# Substitutions in a minibinder for a sponge ASPIC/UnbV domain

The starting design is a 73-residue minibinder that lays its first strand alongside a strand of the target, an ASPIC/UnbV domain-containing protein from Geodia barretti.

Target sequence: MGPVFVWMNGGGENHWVTLVLKGRMGVDGTGSNADAVGARVHLNAGGRTQVQEVRAGSSYLSMDSIALEFGIGTAVMVDEIEVRWPSGRIQVIEDVPADQVVAIEEPGS

Starting binder: NLYIYIKPRNGKEPIPVRLDGELVSYEERKKAYTAQLERLKKVDPEMYEIRKRIIEAVLERMRRRERRRARRQ

The predicted pose of the binder on its target:
């Protein structure tokens, strides 16, 4: 067995999901800032709820520089993602498959 | 909008799938995930087989949830 659990070919028991949030300010000039700094995410998978917050702190120029990474153990899907946007908007996404990057755009209304 | 990326093994290019709208409908997700799987099959057949099982499990749960909600109404 290889030593790494991030790859799909040898260590597939530990699943993950990476979230990238895009605030409406970068789309139509309203709502949350484009990088969603200050957003809080509640992620429910495998009977656990995990919480992370989008924080500024790097000068990266790619989408991956502001990603929230969640390890979800043996769960193969996320039951629910609740995004509390800096604007005050609440967004809920259900039934998200594991092992992928999900870009979530703030709703417009 | 919801954008989904699959990162193939060994440095191959990500396979993006854009899921427009509210992305709450079983039919819209099934269509999007099916398209993603077909593209993945051409690039990395081994990962396709693994991913297919995960997607099938997710879609089945969504279908059952929608049926339960319909019965309550």

Binder N1, Y3 and Y5 pair their backbones with target E105, A103 and V101. Two binder helices cover target P97 and the acidic patch of target D79, E94 and D95. All structures, and all gains or losses in binding, are computed rather than measured.

Each step alters the parent sequence, the best design so far. Residues belong to the binder unless marked as the target's.

## The helices and the neighboring strand

Step 1. In the second helix, R51 hydrogen-bonds to target Q100 and the backbone of target A98, while I55 rests on target P97. What is the likely effect of R51->A + I55->M?

Result: A large predicted loss in binding. The variant cannot be placed reliably on the target. Alanine cannot make arginine's side-chain hydrogen bonds, a plausible cause, although M55 may contribute.

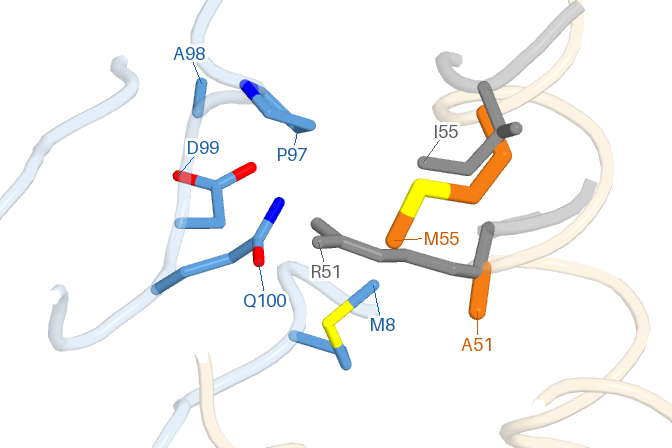
R51->A + I55->M near target P97, A98 and Q100, with old side chains gray, new ones orange and target residues blue. The close-ups each come from a single predicted structure, whose polar contacts are dashed; a bond that most other predictions lack is treated as absent in the text.

Step 2. R61 touches target M77 and forms salt bridges with target D79 and D95, while R65 bridges to target E94 and D95. With R61->S + R65->Y, would the binder hold on more firmly?

Result: No, it is predicted to hold far less firmly. No dependable arrangement emerges. Removing positive charge opposite an acidic patch is the likely cost.

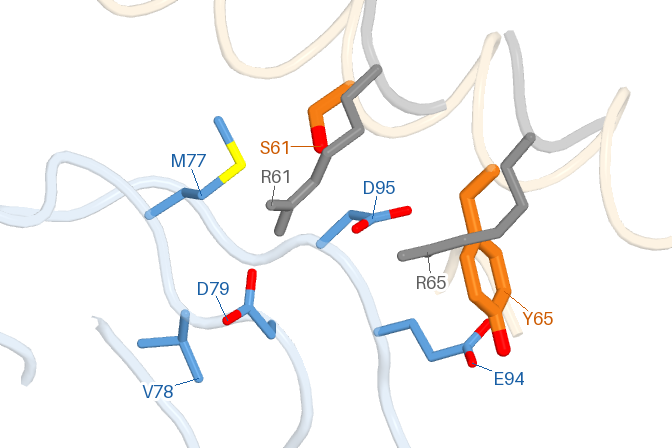
R61->S + R65->Y, overlaid on the parent's pose, near target D79, E94 and D95.

Step 3. L2 lies against target I93 and V102, and R51 bonds to target A98 and Q100. Does L2->F + R51->A strengthen, weaken or preserve binding?

Result: It weakens binding greatly, by this estimate, and the binder's position is uncertain. Suspicion falls on R51->A, shared with step 1, but neither step isolates it.

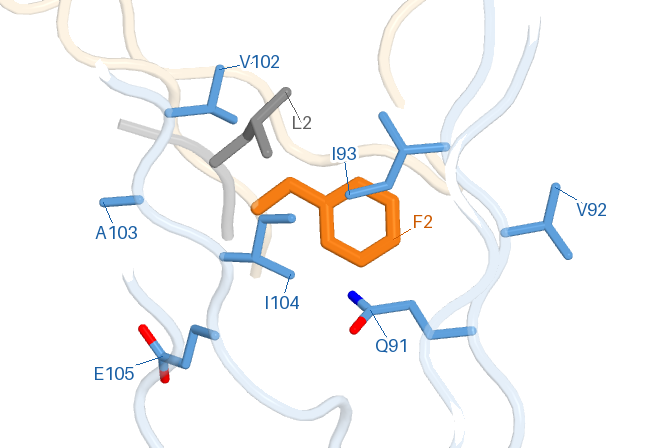
L2->F near target I93, V102 and I104.

Step 4. V58 sits among target M77, D95 and P97. What should V58->I do to binding?

Result: A loss is predicted, with no trustworthy picture of the new contacts. Isoleucine adds just one carbon, so space here may be tight.

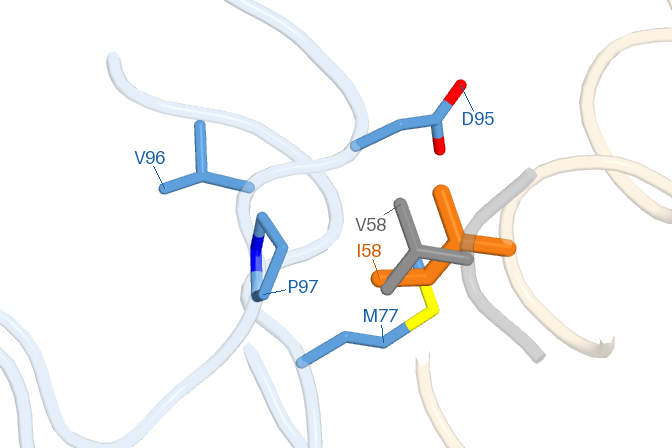
V58->I near target M77, D95 and P97.

Step 5. Y33, in the first helix, leans on target P97, and R65 pairs with target E94 and D95. Would Y33->F + R65->Y give a firmer hold?

Result: No, the predicted hold is much weaker, and the binder has no clear placement. Phenylalanine keeps the ring at position 33, so the charge removed at 65 seems the likelier cause.

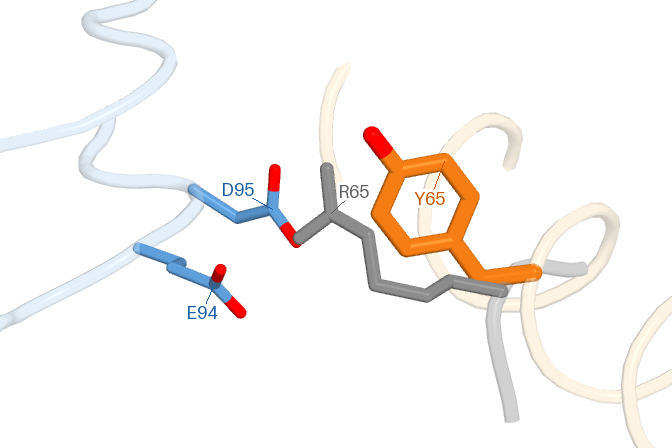
R65->Y beside target E94 and D95.

Step 6. I4, in the first strand, touches target Q100, and I55 touches target P97. What is the best estimate for I4->Y + I55->L: stronger, weaker or preserved binding?

Result: Preserved, by this estimate, and the parent sequence stays. Y4 reaches target P97 as well as Q100, and L55 still meets target P97. Both positions appear to tolerate other side chains that supply nonpolar surface.

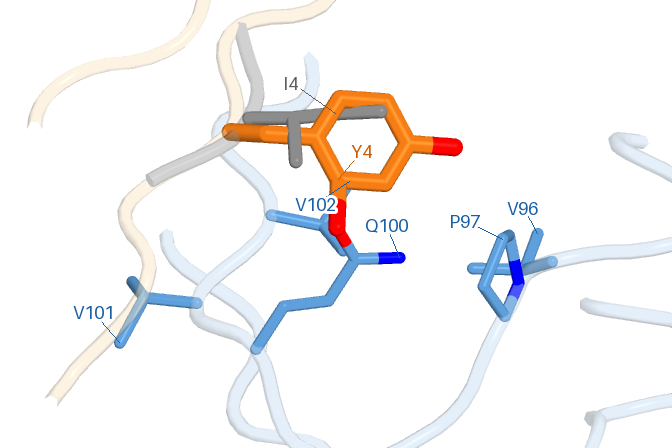
I4->Y near target P97, Q100 and V102.

## The rim and center of the interface

Step 7. G21, in a loop, has no lasting target contact, and A57, in the second helix, only grazes target M77. What is the likely effect of G21->S + A57->V?

Result: A predicted gain in binding, and both substitutions enter the parent sequence. S21 brushes target Q91 and V57 settles against target V76, although R61 loses its salt bridge to target D95. The added hydrophobic contact may help, but its effect cannot be separated from serine's.

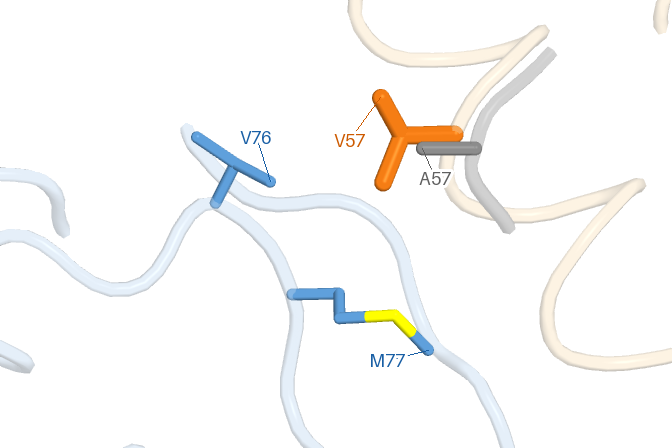
A57->V beside target V76 and M77.

Step 8. I4 now touches target Q100 and V102, while R51 bonds to target Q100 and the backbone of target A98 and D99. Would I4->L + R51->Q tighten the hold?

Result: No, the predicted hold is about the same, and neither substitution is kept. L4 adds contact with target P97, and Q51 retains the bond to target A98. Gains and losses may offset each other.

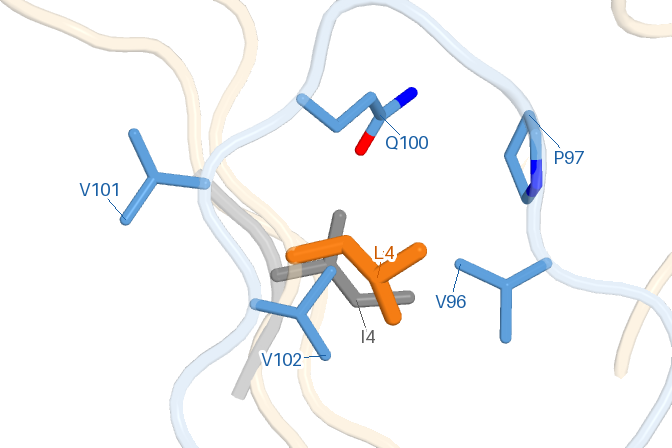
I4->L near target P97, Q100 and V102.

Step 9. N1 hydrogen-bonds to target E105, and R51 to target A98, D99 and Q100. Does N1->L + R51->A strengthen, weaken or preserve binding?

Result: It sharply weakens predicted binding, leaving the contacts unresolved. Both new side chains lack hydrogen-bonding groups. R51->A has now fared badly with three different partners, which implicates it without proof.

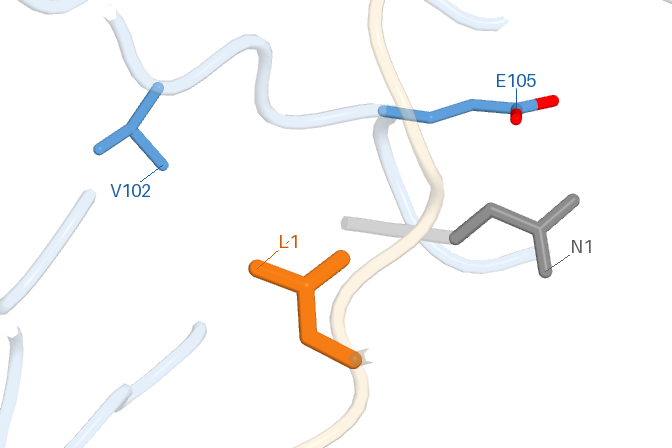
N1->L, overlaid on the parent's pose, near target V102 and E105.

Step 10. M47, in the second helix, makes no consistent target contact, while R65 forms salt bridges with target E94 and D95. What is likely to follow from M47->F + R65->Q?

Result: A large drop in predicted binding. F47 merely skims target D99, and Q65 scarcely reaches target D95. As with tyrosine, a neutral residue at 65 accompanies a loss, suggesting that the charge matters.

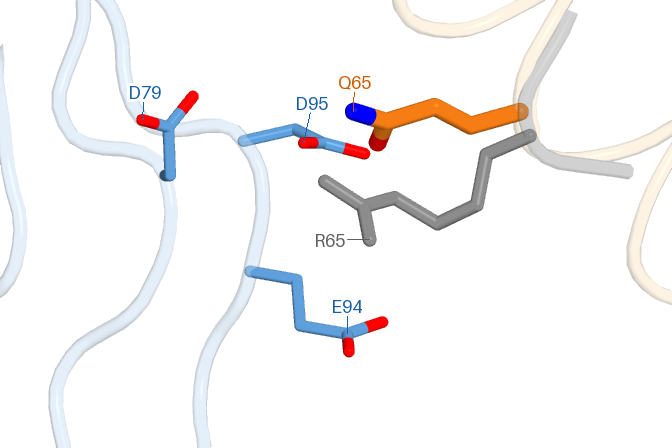
R65->Q near target D79, E94 and D95.

Step 11. I4 lies against target Q100 and V102, and M62, in the second helix, against target D95. With I4->L + M62->I, would the binder hold more firmly?

Result: Yes, it is predicted to, and both substitutions are carried forward. L4 and I62 keep the same partners, while R65 shifts its packing from target E94 to D95. A better fit of shapes is possible, but the contacts offer no clear explanation.

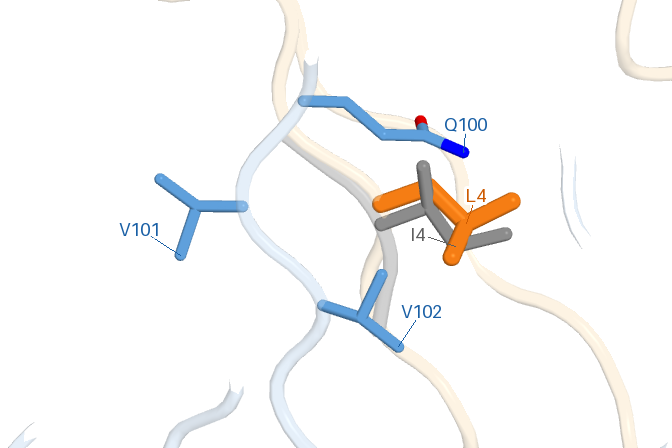
I4->L beside target Q100, V101 and V102.

## The paired strands and the target's loop

Step 12. Y5 pairs its backbone with target V101 and also rests against it. Is Y5->L expected to strengthen, weaken or preserve binding?

Result: It preserves binding, by this estimate, and the parent sequence keeps Y5. Leucine makes the same contacts. Backbone pairing needs no aromatic ring, which probably explains the tolerance.

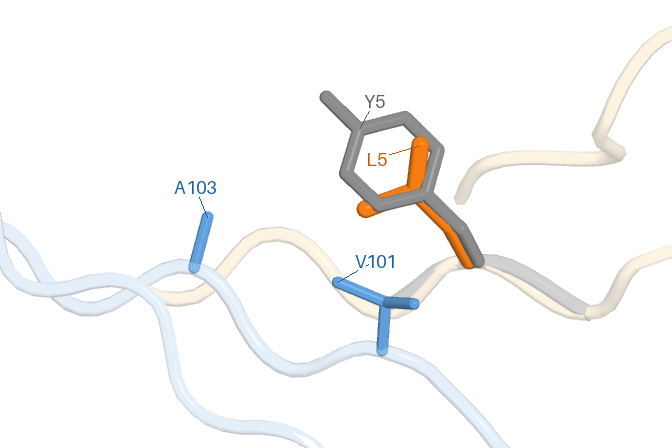
Y5->L near target V101 and A103.

Step 13. In the current parent sequence, R51 hydrogen-bonds to the backbone of target A98. What is the likely effect of R51->Q alone?

Result: A large predicted loss. Q51 only brushes target A98, D99 and Q100. Arginine's reach and charge may suit this loop, which includes the acidic target D99. Yet glutamine is tolerated in step 8, whose variant differs only in having M62, so context seems to matter.

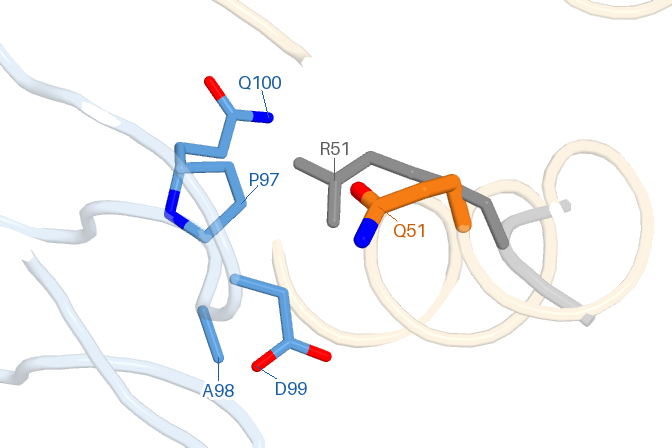
R51->Q near target A98, D99 and Q100.

Step 14. L2 touches target I93 and I104. R29, in the first helix, bonds to the backbone of target E94 and D95. Would L2->F + R29->Y make for a firmer grip?

Result: No, the computed grip is far weaker. F2 keeps leucine's partners, whereas Y29 bonds to target E94 but loses target D95. That points toward position 29, though phenylalanine's bulk could also hurt.

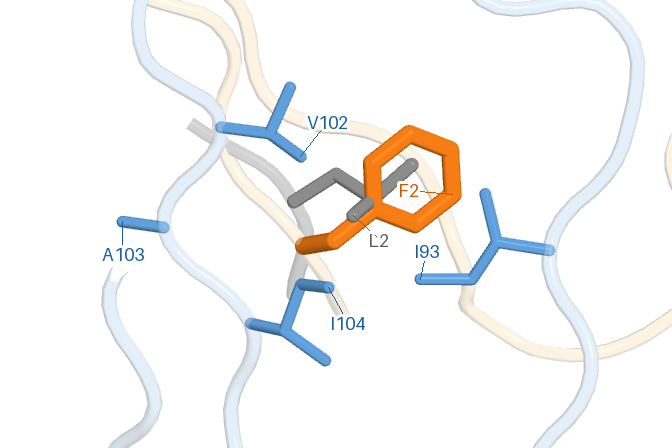
L2->F beside target I93 and I104.

Step 15. R51 still bonds to the backbone of target A98. Does R51->S strengthen, weaken or preserve binding?

Result: It weakens binding greatly, by this estimate. S51 makes no lasting contact, and new packing elsewhere against target P97 and Q100 does not compensate. Serine is probably too short to reach the loop.

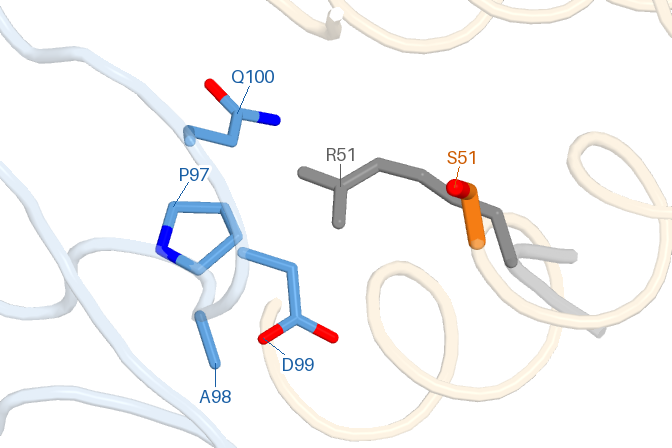
R51->S near target A98, D99 and Q100.

Step 16. Y5 pairs with target V101, and R51 bonds to target A98. What should Y5->L + R51->Q do to binding?

Result: A large loss is predicted, even though L5 keeps its contacts and Q51 bonds to target A98 and Q100. Steps 12 and 13 implicate glutamine. Lost hydrogen bonds cannot explain this outcome, but the missing positive charge might.

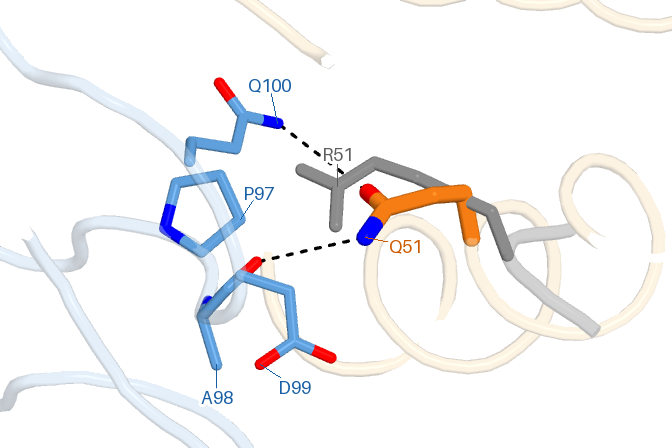
R51->Q beside target P97, A98, D99 and Q100.

## The binder's N-terminal strand and the acidic patch

Step 17. L2 sits against the hydrophobic target residues I93 and I104. With L2->I, would the binder hold on more firmly?

Result: Yes, a firmer hold is predicted, and I2 joins the parent sequence. It touches only target I93, but E22, in a binder loop, now hydrogen-bonds to target Q91 and lies against target Q91 and V92. Beta-branched isoleucine favors strands and may help seat this edge of the binder.

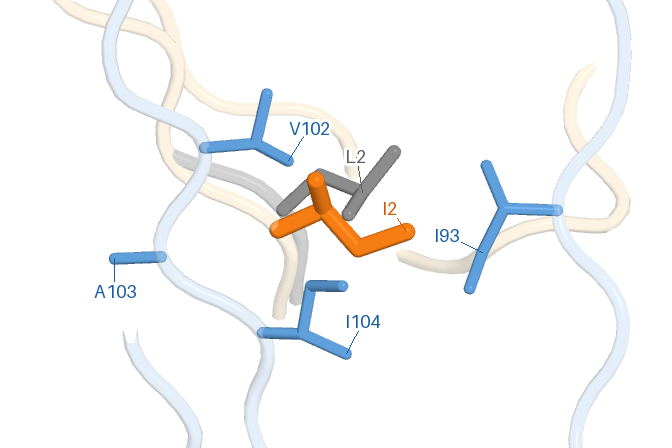
L2->I near target I93, V102 and I104.

Step 18. Y3 pairs with target A103 and touches target E105, while R29 bonds to the backbone of target E94 and D95. Does Y3->F + R29->H strengthen, weaken or preserve binding?

Result: It markedly weakens predicted binding. F3 keeps tyrosine's contacts, but H29 loses steady touch with the target, and E22 loses its packing. Together with step 14, this suggests that a ring is a poor substitute for arginine's long, flexible hydrogen-bond donor.

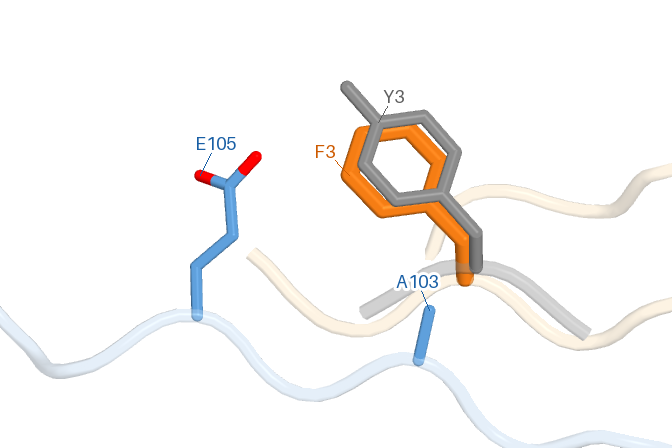
Y3->F near target A103 and E105.

Step 19. L4 touches target Q100 and V102, while R61 rests on target M77 and forms a salt bridge with target D79. What is the likely effect of L4->I + R61->Q?

Result: A large predicted loss. Both positions keep their packing, but the salt bridge disappears, along with some contacts to target E105 and Q91. Lost charge would agree with step 2, although restoring I4 may also cost something.

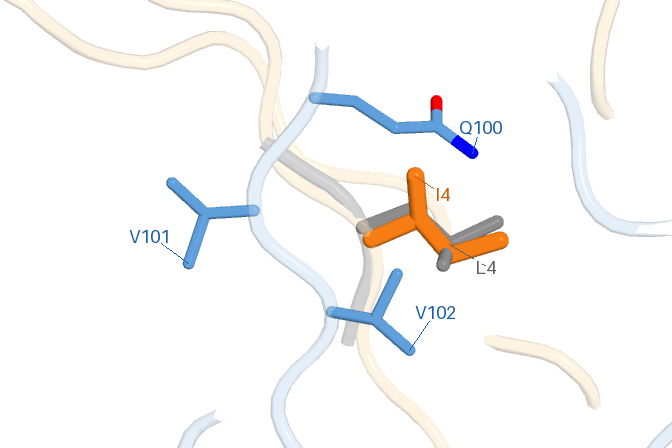
L4->I near target Q100, V101 and V102.

## The whole interface

The best design carries L2->I + I4->L + G21->S + A57->V + M62->I. It is predicted to bind far better than the start, and its interface is modelled with confidence.

Final binder: NIYLYIKPRNGKEPIPVRLDSELVSYEERKKAYTAQLERLKKVDPEMYEIRKRIIEVVLERIRRRERRRARRQ

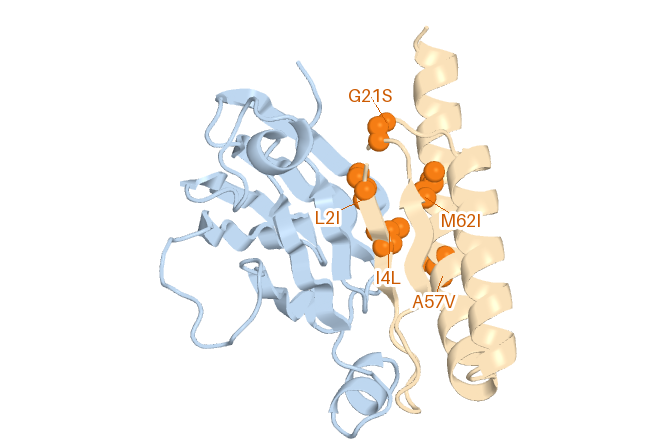
The final complex, with the target pale blue, the binder pale orange and side chains that differ from the start as orange spheres.

The predictions favor a strand that pairs with target V101, A103 and E105 and carries medium-sized aliphatic side chains. Isoleucine beats leucine at position 2, the only gain traced to a single substitution. Leucine suits position 4, and position 5 accepts tyrosine or leucine.

Around target M77 and P97, they favor nonpolar packing from Y33, I55 and V58, where even the small enlargement of V58 to isoleucine is unfavorable. S21 with V57, and L4 with I62, are supported only as pairs, and neither S21 nor V57 keeps a steady contact in the final model.

Most consistently, the predictions favor arginine: R29 at the backbone of target E94 and D95, R51 at the loop around target A98, and R61 and R65 facing target D79, E94 and D95. Only R51 is tested alone, and R69, which also bridges to target E94, is untested. The substitutions to avoid are those that trade these long, positive side chains for shorter or neutral ones.